The target was a DUF2493 domain-containing protein from Bacteroidales. Its site spanned several helices and loops, where hydrophobic side chains lay among many arginines and lysines.

Target sequence, possibly one domain of the full protein: MTDYRVIIAGSRSFNDYALLREHCLSILQEKMKTHRVIIVSGHARGADSLGERFANEFRLPFELHPAKWRLLGKAAGMVRNAEMAKCSDALIAFWDGKSRGTGHMIKFARRNGLDISILDYTRIKAGNITIASPLPSKPVVQSLDDIKQKMSNTSFKR

Starting design, a helical minibinder of 91 residues: SALEKMLELFEDFYEDIMKDHDEFLNYLEEKEDYYKEQSEEMMEQLEDLIEENADTFSAVAAILGMSEEDMKEQALELFAQFAVEKAAEAQ

All structures and outcomes described here came from computation, and no affinity was measured. Each step made one swap in the reference, the best design up to that point, and was judged against it.

The binder bearing S39N was predicted to hold the target far less well than the starting reference. In binder helix 2, S39 had rested against target W69 and hydrogen-bonded to the backbone of target K74. With asparagine, the complex could not be modelled reliably. The larger amide may have been a poor fit so close to the target's main chain.

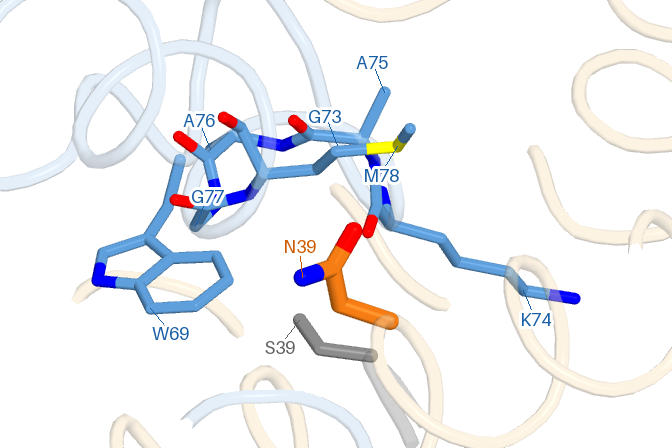
S39N, overlaid on the reference pose, with the old side chain in gray, the new one in orange and target residues including W69, K74 and G77 in blue. The close-ups each come from a single predicted structure, whose polar contacts are dashed; the text counts only contacts that most of the models share.

When M18A was introduced into helix 1, predicted affinity fell sharply. The methionine had only grazed target L71 and L72, yet the variant had no dependable binding pose. Such light contacts did not explain the loss, although methionine may have supported the binder's own fold.

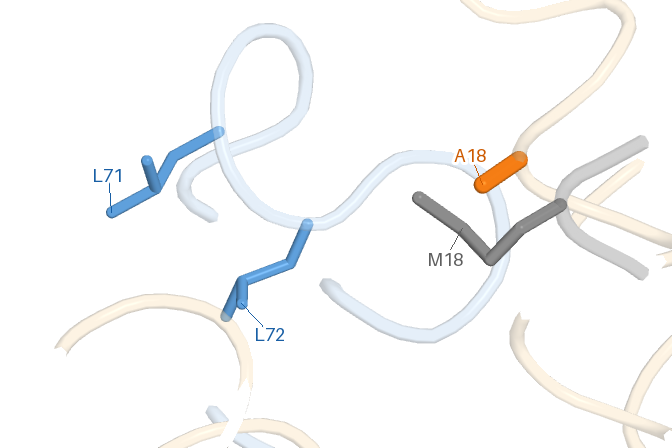
M18A beside target L71 and L72.

A80V, in helix 4, was computed to be roughly binding-neutral. Alanine had touched target V79, whereas valine also reached target M78, A82 and F108. Elsewhere, binder F24 met target W69 and binder M66 met target Q142. This hydrophobic patch apparently had room for a branched side chain, but the added contacts brought no clear benefit, and alanine was retained.

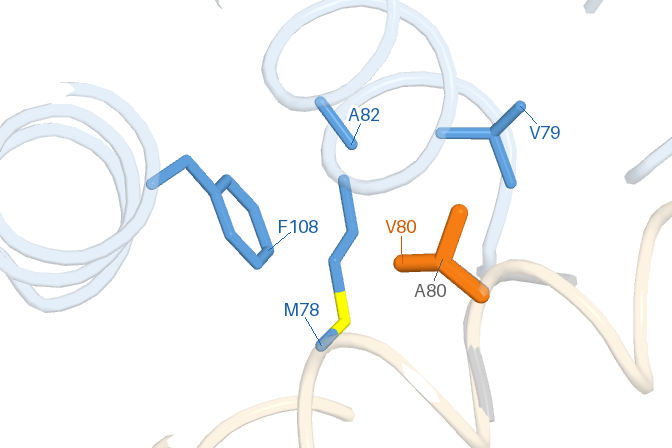
A80V with target M78, V79, A82 and F108.

The helix 2 swap M43E was modelled as unfavorable for binding. Methionine had lain against target M78, R100, G101 and H104. Glutamate still touched M78 and H104 and hydrogen-bonded to the G101 backbone, but no longer packed against R100. The new bond probably did not repay the cost of placing a charge in a partly nonpolar spot.

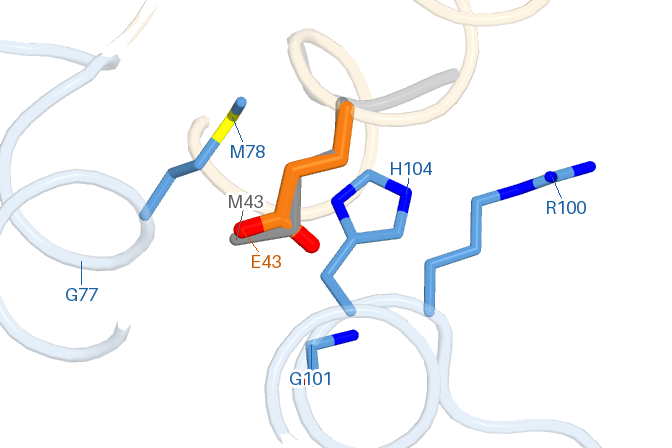
M43E among target M78, R100, G101 and H104.

With D70N in helix 4, the binder was expected to bind far more weakly than the reference. Aspartate had formed a salt bridge with target R111, and the asparagine variant could not be placed with confidence. Because the two side chains are nearly the same size, the missing charge was a plausible cause.

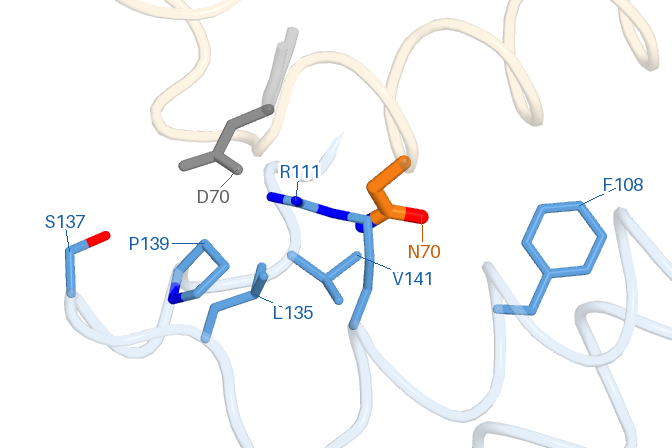
D70N, overlaid on the reference pose, near target F108, R111 and V141.

When Q81Y was put into helix 4, computed affinity dropped steeply. Glutamine had hydrogen-bonded to the backbone of target Q142 and L144 while nestling against S143 and L144. No trustworthy pose emerged for tyrosine, whose rigid ring was unlikely to reproduce the bonds of an amide that can both donate and accept.

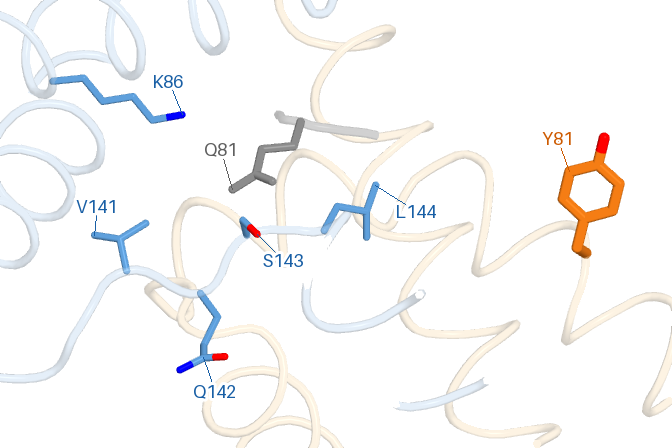
Q81Y, overlaid on the reference pose, beside target Q142, S143 and L144.

A83Y was a large predicted loss for binding. This helix 4 alanine had sat just within reach of target L72, A75 and V79, and the variant's placement was uncertain. The light contact may have marked a gap too narrow for an aromatic ring.

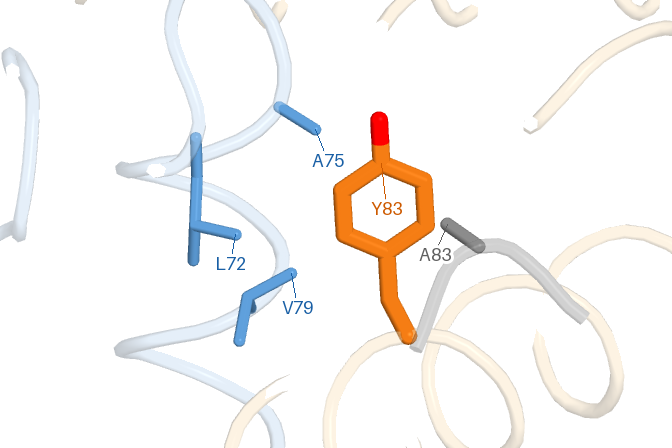
A83Y facing target L72, A75 and V79.

In helix 1, F24Y was predicted to be unfavorable. Phenylalanine had leaned on target K74, while the tyrosine variant gave no reliable complex. The swap added only a hydroxyl, which may have lacked space or a hydrogen-bond partner.

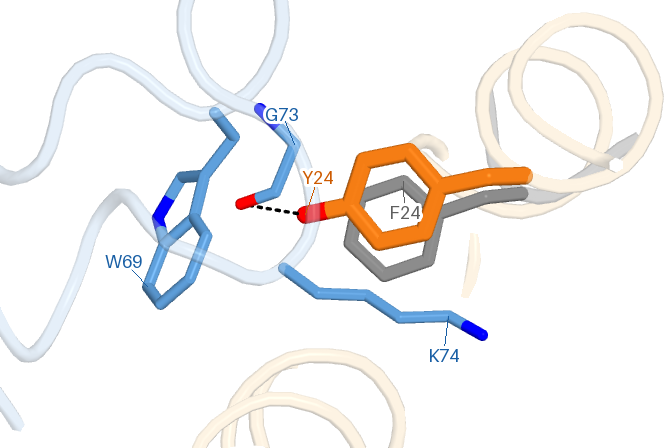
F24Y with target W69, G73 and K74.

The binder carrying A83E was modelled as binding much less well than the reference. Alanine's faint contacts with target L72, A75 and V79 gave way to an unresolved pose. These nonpolar neighbors offered a carboxylate little compensation for losing water. Together with the tyrosine result, this suggested that the position needed to stay small.

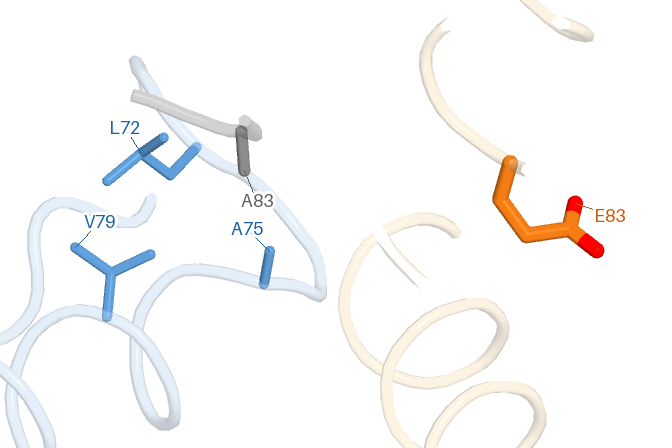
A83E, overlaid on the reference pose, near target L72, A75 and V79.

On introduction of Q74D into helix 4, predicted affinity declined greatly. Glutamine had hydrogen-bonded to target R111 and touched V141, but the aspartate variant could not be positioned reliably. Although an acid might seem suited to a nearby arginine, the shorter side chain perhaps could not reach the same partners.

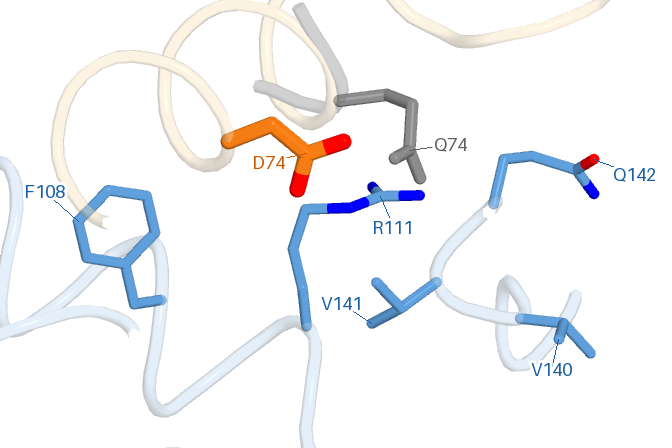
Q74D, overlaid on the reference pose, with target R111, V141 and Q142.

K36E, in helix 2, was a large predicted gain for binding. Lysine had lain against target R12, a residue of like charge. Glutamate kept that contact, added one with target W69 and formed a salt bridge with target R80, so the reversal probably replaced repulsion with attraction. Elsewhere, binder S39 gained a hydrogen bond to the target G77 backbone, and binder F24 and L64 reached target W69 and K150, respectively. This variant became the reference.

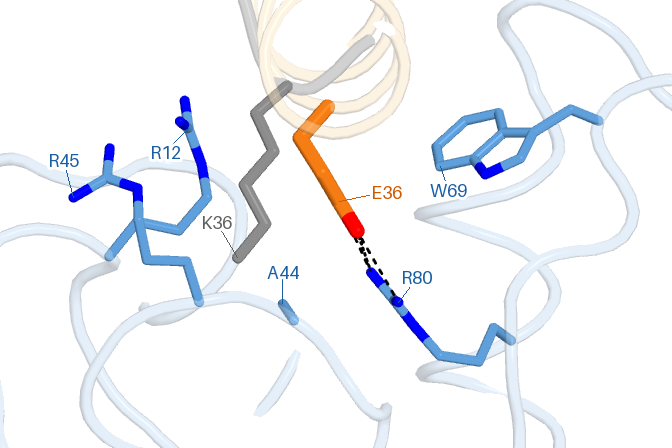
K36E among target R12, R45, W69 and R80.

Repeated with E36 in place, S39N was computed to be unfavorable. Asparagine kept serine's contact with target W69 and its bond to the K74 backbone, but merely touched target G77, where serine had made a hydrogen bond. Binder D20 gained a salt bridge with target K74, while binder M18 lost its packing against target L72. Serine's compact hydroxyl seemed the better fit in both backgrounds, and it was kept.

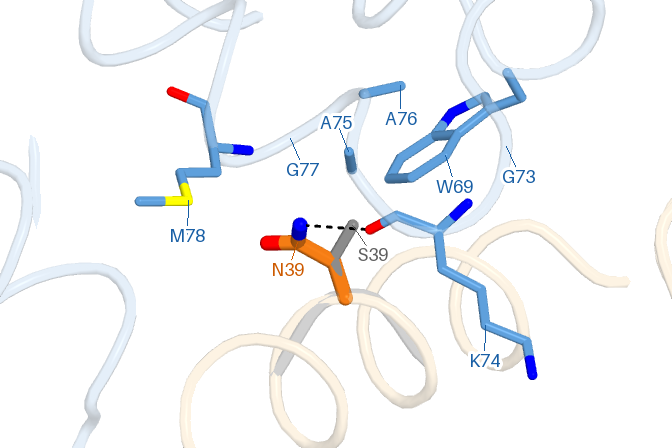
S39N beside target W69, K74 and G77.

The binder bearing L76F was predicted to hold the target about as well as the reference. At this helix 4 position, both side chains contacted target M78, H104 and F108; elsewhere, binder E40 ceased to pack against target R100. The patch appeared to accept either hydrophobic residue, and the reference was unchanged.

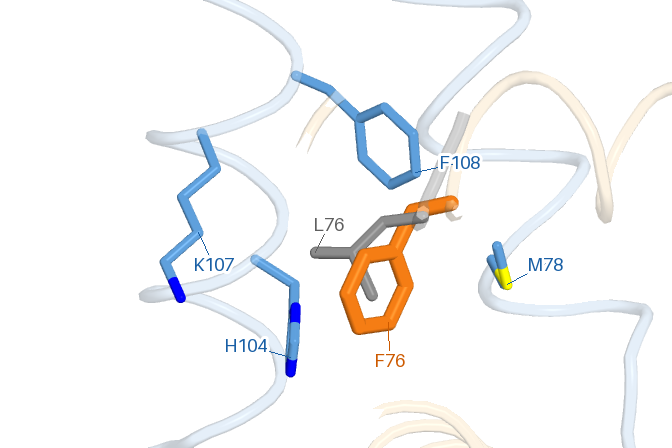
L76F with target M78, H104, K107 and F108.

When E44Q was placed in helix 2, modelled affinity held roughly steady. Glutamate had packed against target R100 and formed a salt bridge with it, whereas glutamine only brushed R100 and H104. The bridge between binder E77 and target K86 also disappeared. Binder E47, which also paired with R100, may have made the charge at position 44 dispensable. The swap was not carried forward.

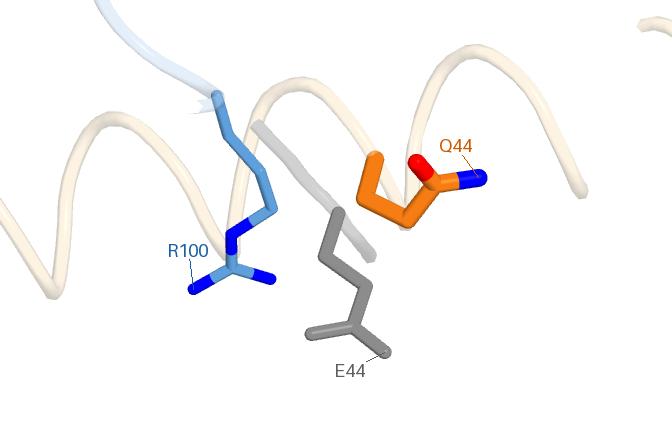
E44Q next to target R100.

E32D, in helix 2, was a large computed gain for binding. Glutamate had formed a salt bridge with target R45 in the starting design, but in the current reference it only skimmed target W69. Aspartate made no persistent target contact, so direct contacts did not explain the gain. An effect on the local shape of the helix was possible. The swap was kept.

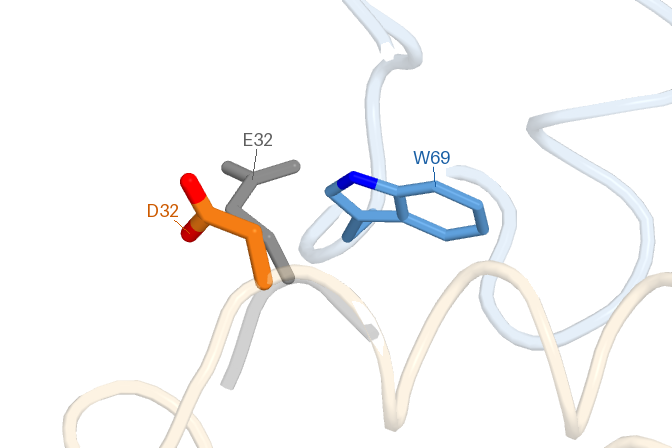
E32D with target W69.

The best design overall combined K36E and E32D and was predicted, with a confidently modelled interface, to bind far better than the starting design.

Final sequence: SALEKMLELFEDFYEDIMKDHDEFLNYLEEKDDYYEEQSEEMMEQLEDLIEENADTFSAVAAILGMSEEDMKEQALELFAQFAVEKAAEAQ

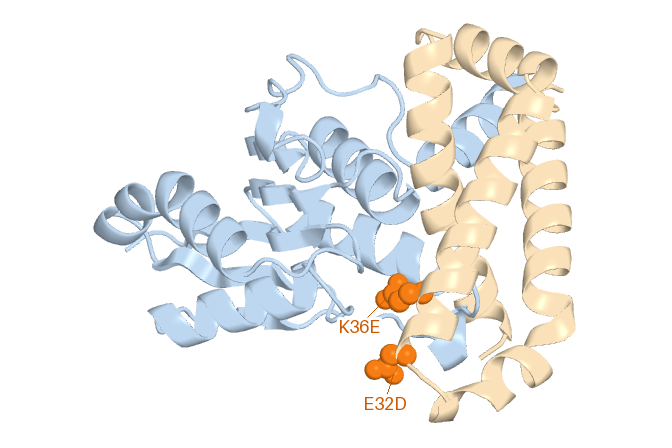
The final complex, with the target in pale blue, the binder in pale orange and the side chains changed by E32D and K36E as orange spheres.

Taken together, the predictions favored an acidic helix 2 facing the target's arginines: binder E36 paired with target R80, binder D33 with target R12 and R45, and binder E40 and E47 with target R12 and R100, respectively. They also preferred aspartate to glutamate at binder position 32, a swap tested only alongside E36. The nonpolar surface around target M78, V79 and F108 was covered by hydrophobic binder residues, including M43, L76 and A80, with extra bulk tolerated but unrewarded at the latter two positions.

For hydrogen bonding, the predictions favored a small serine at binder position 39 and glutamines at 74 and 81. They also favored keeping binder M18, F24 and D70 in the starting background, although the D70 salt bridge was absent from the final model. The features they disfavored were lysine at 36, an acid at 43, a bulky or charged side chain at 83, and swaps that altered the reach of the hydrogen-bonding residues.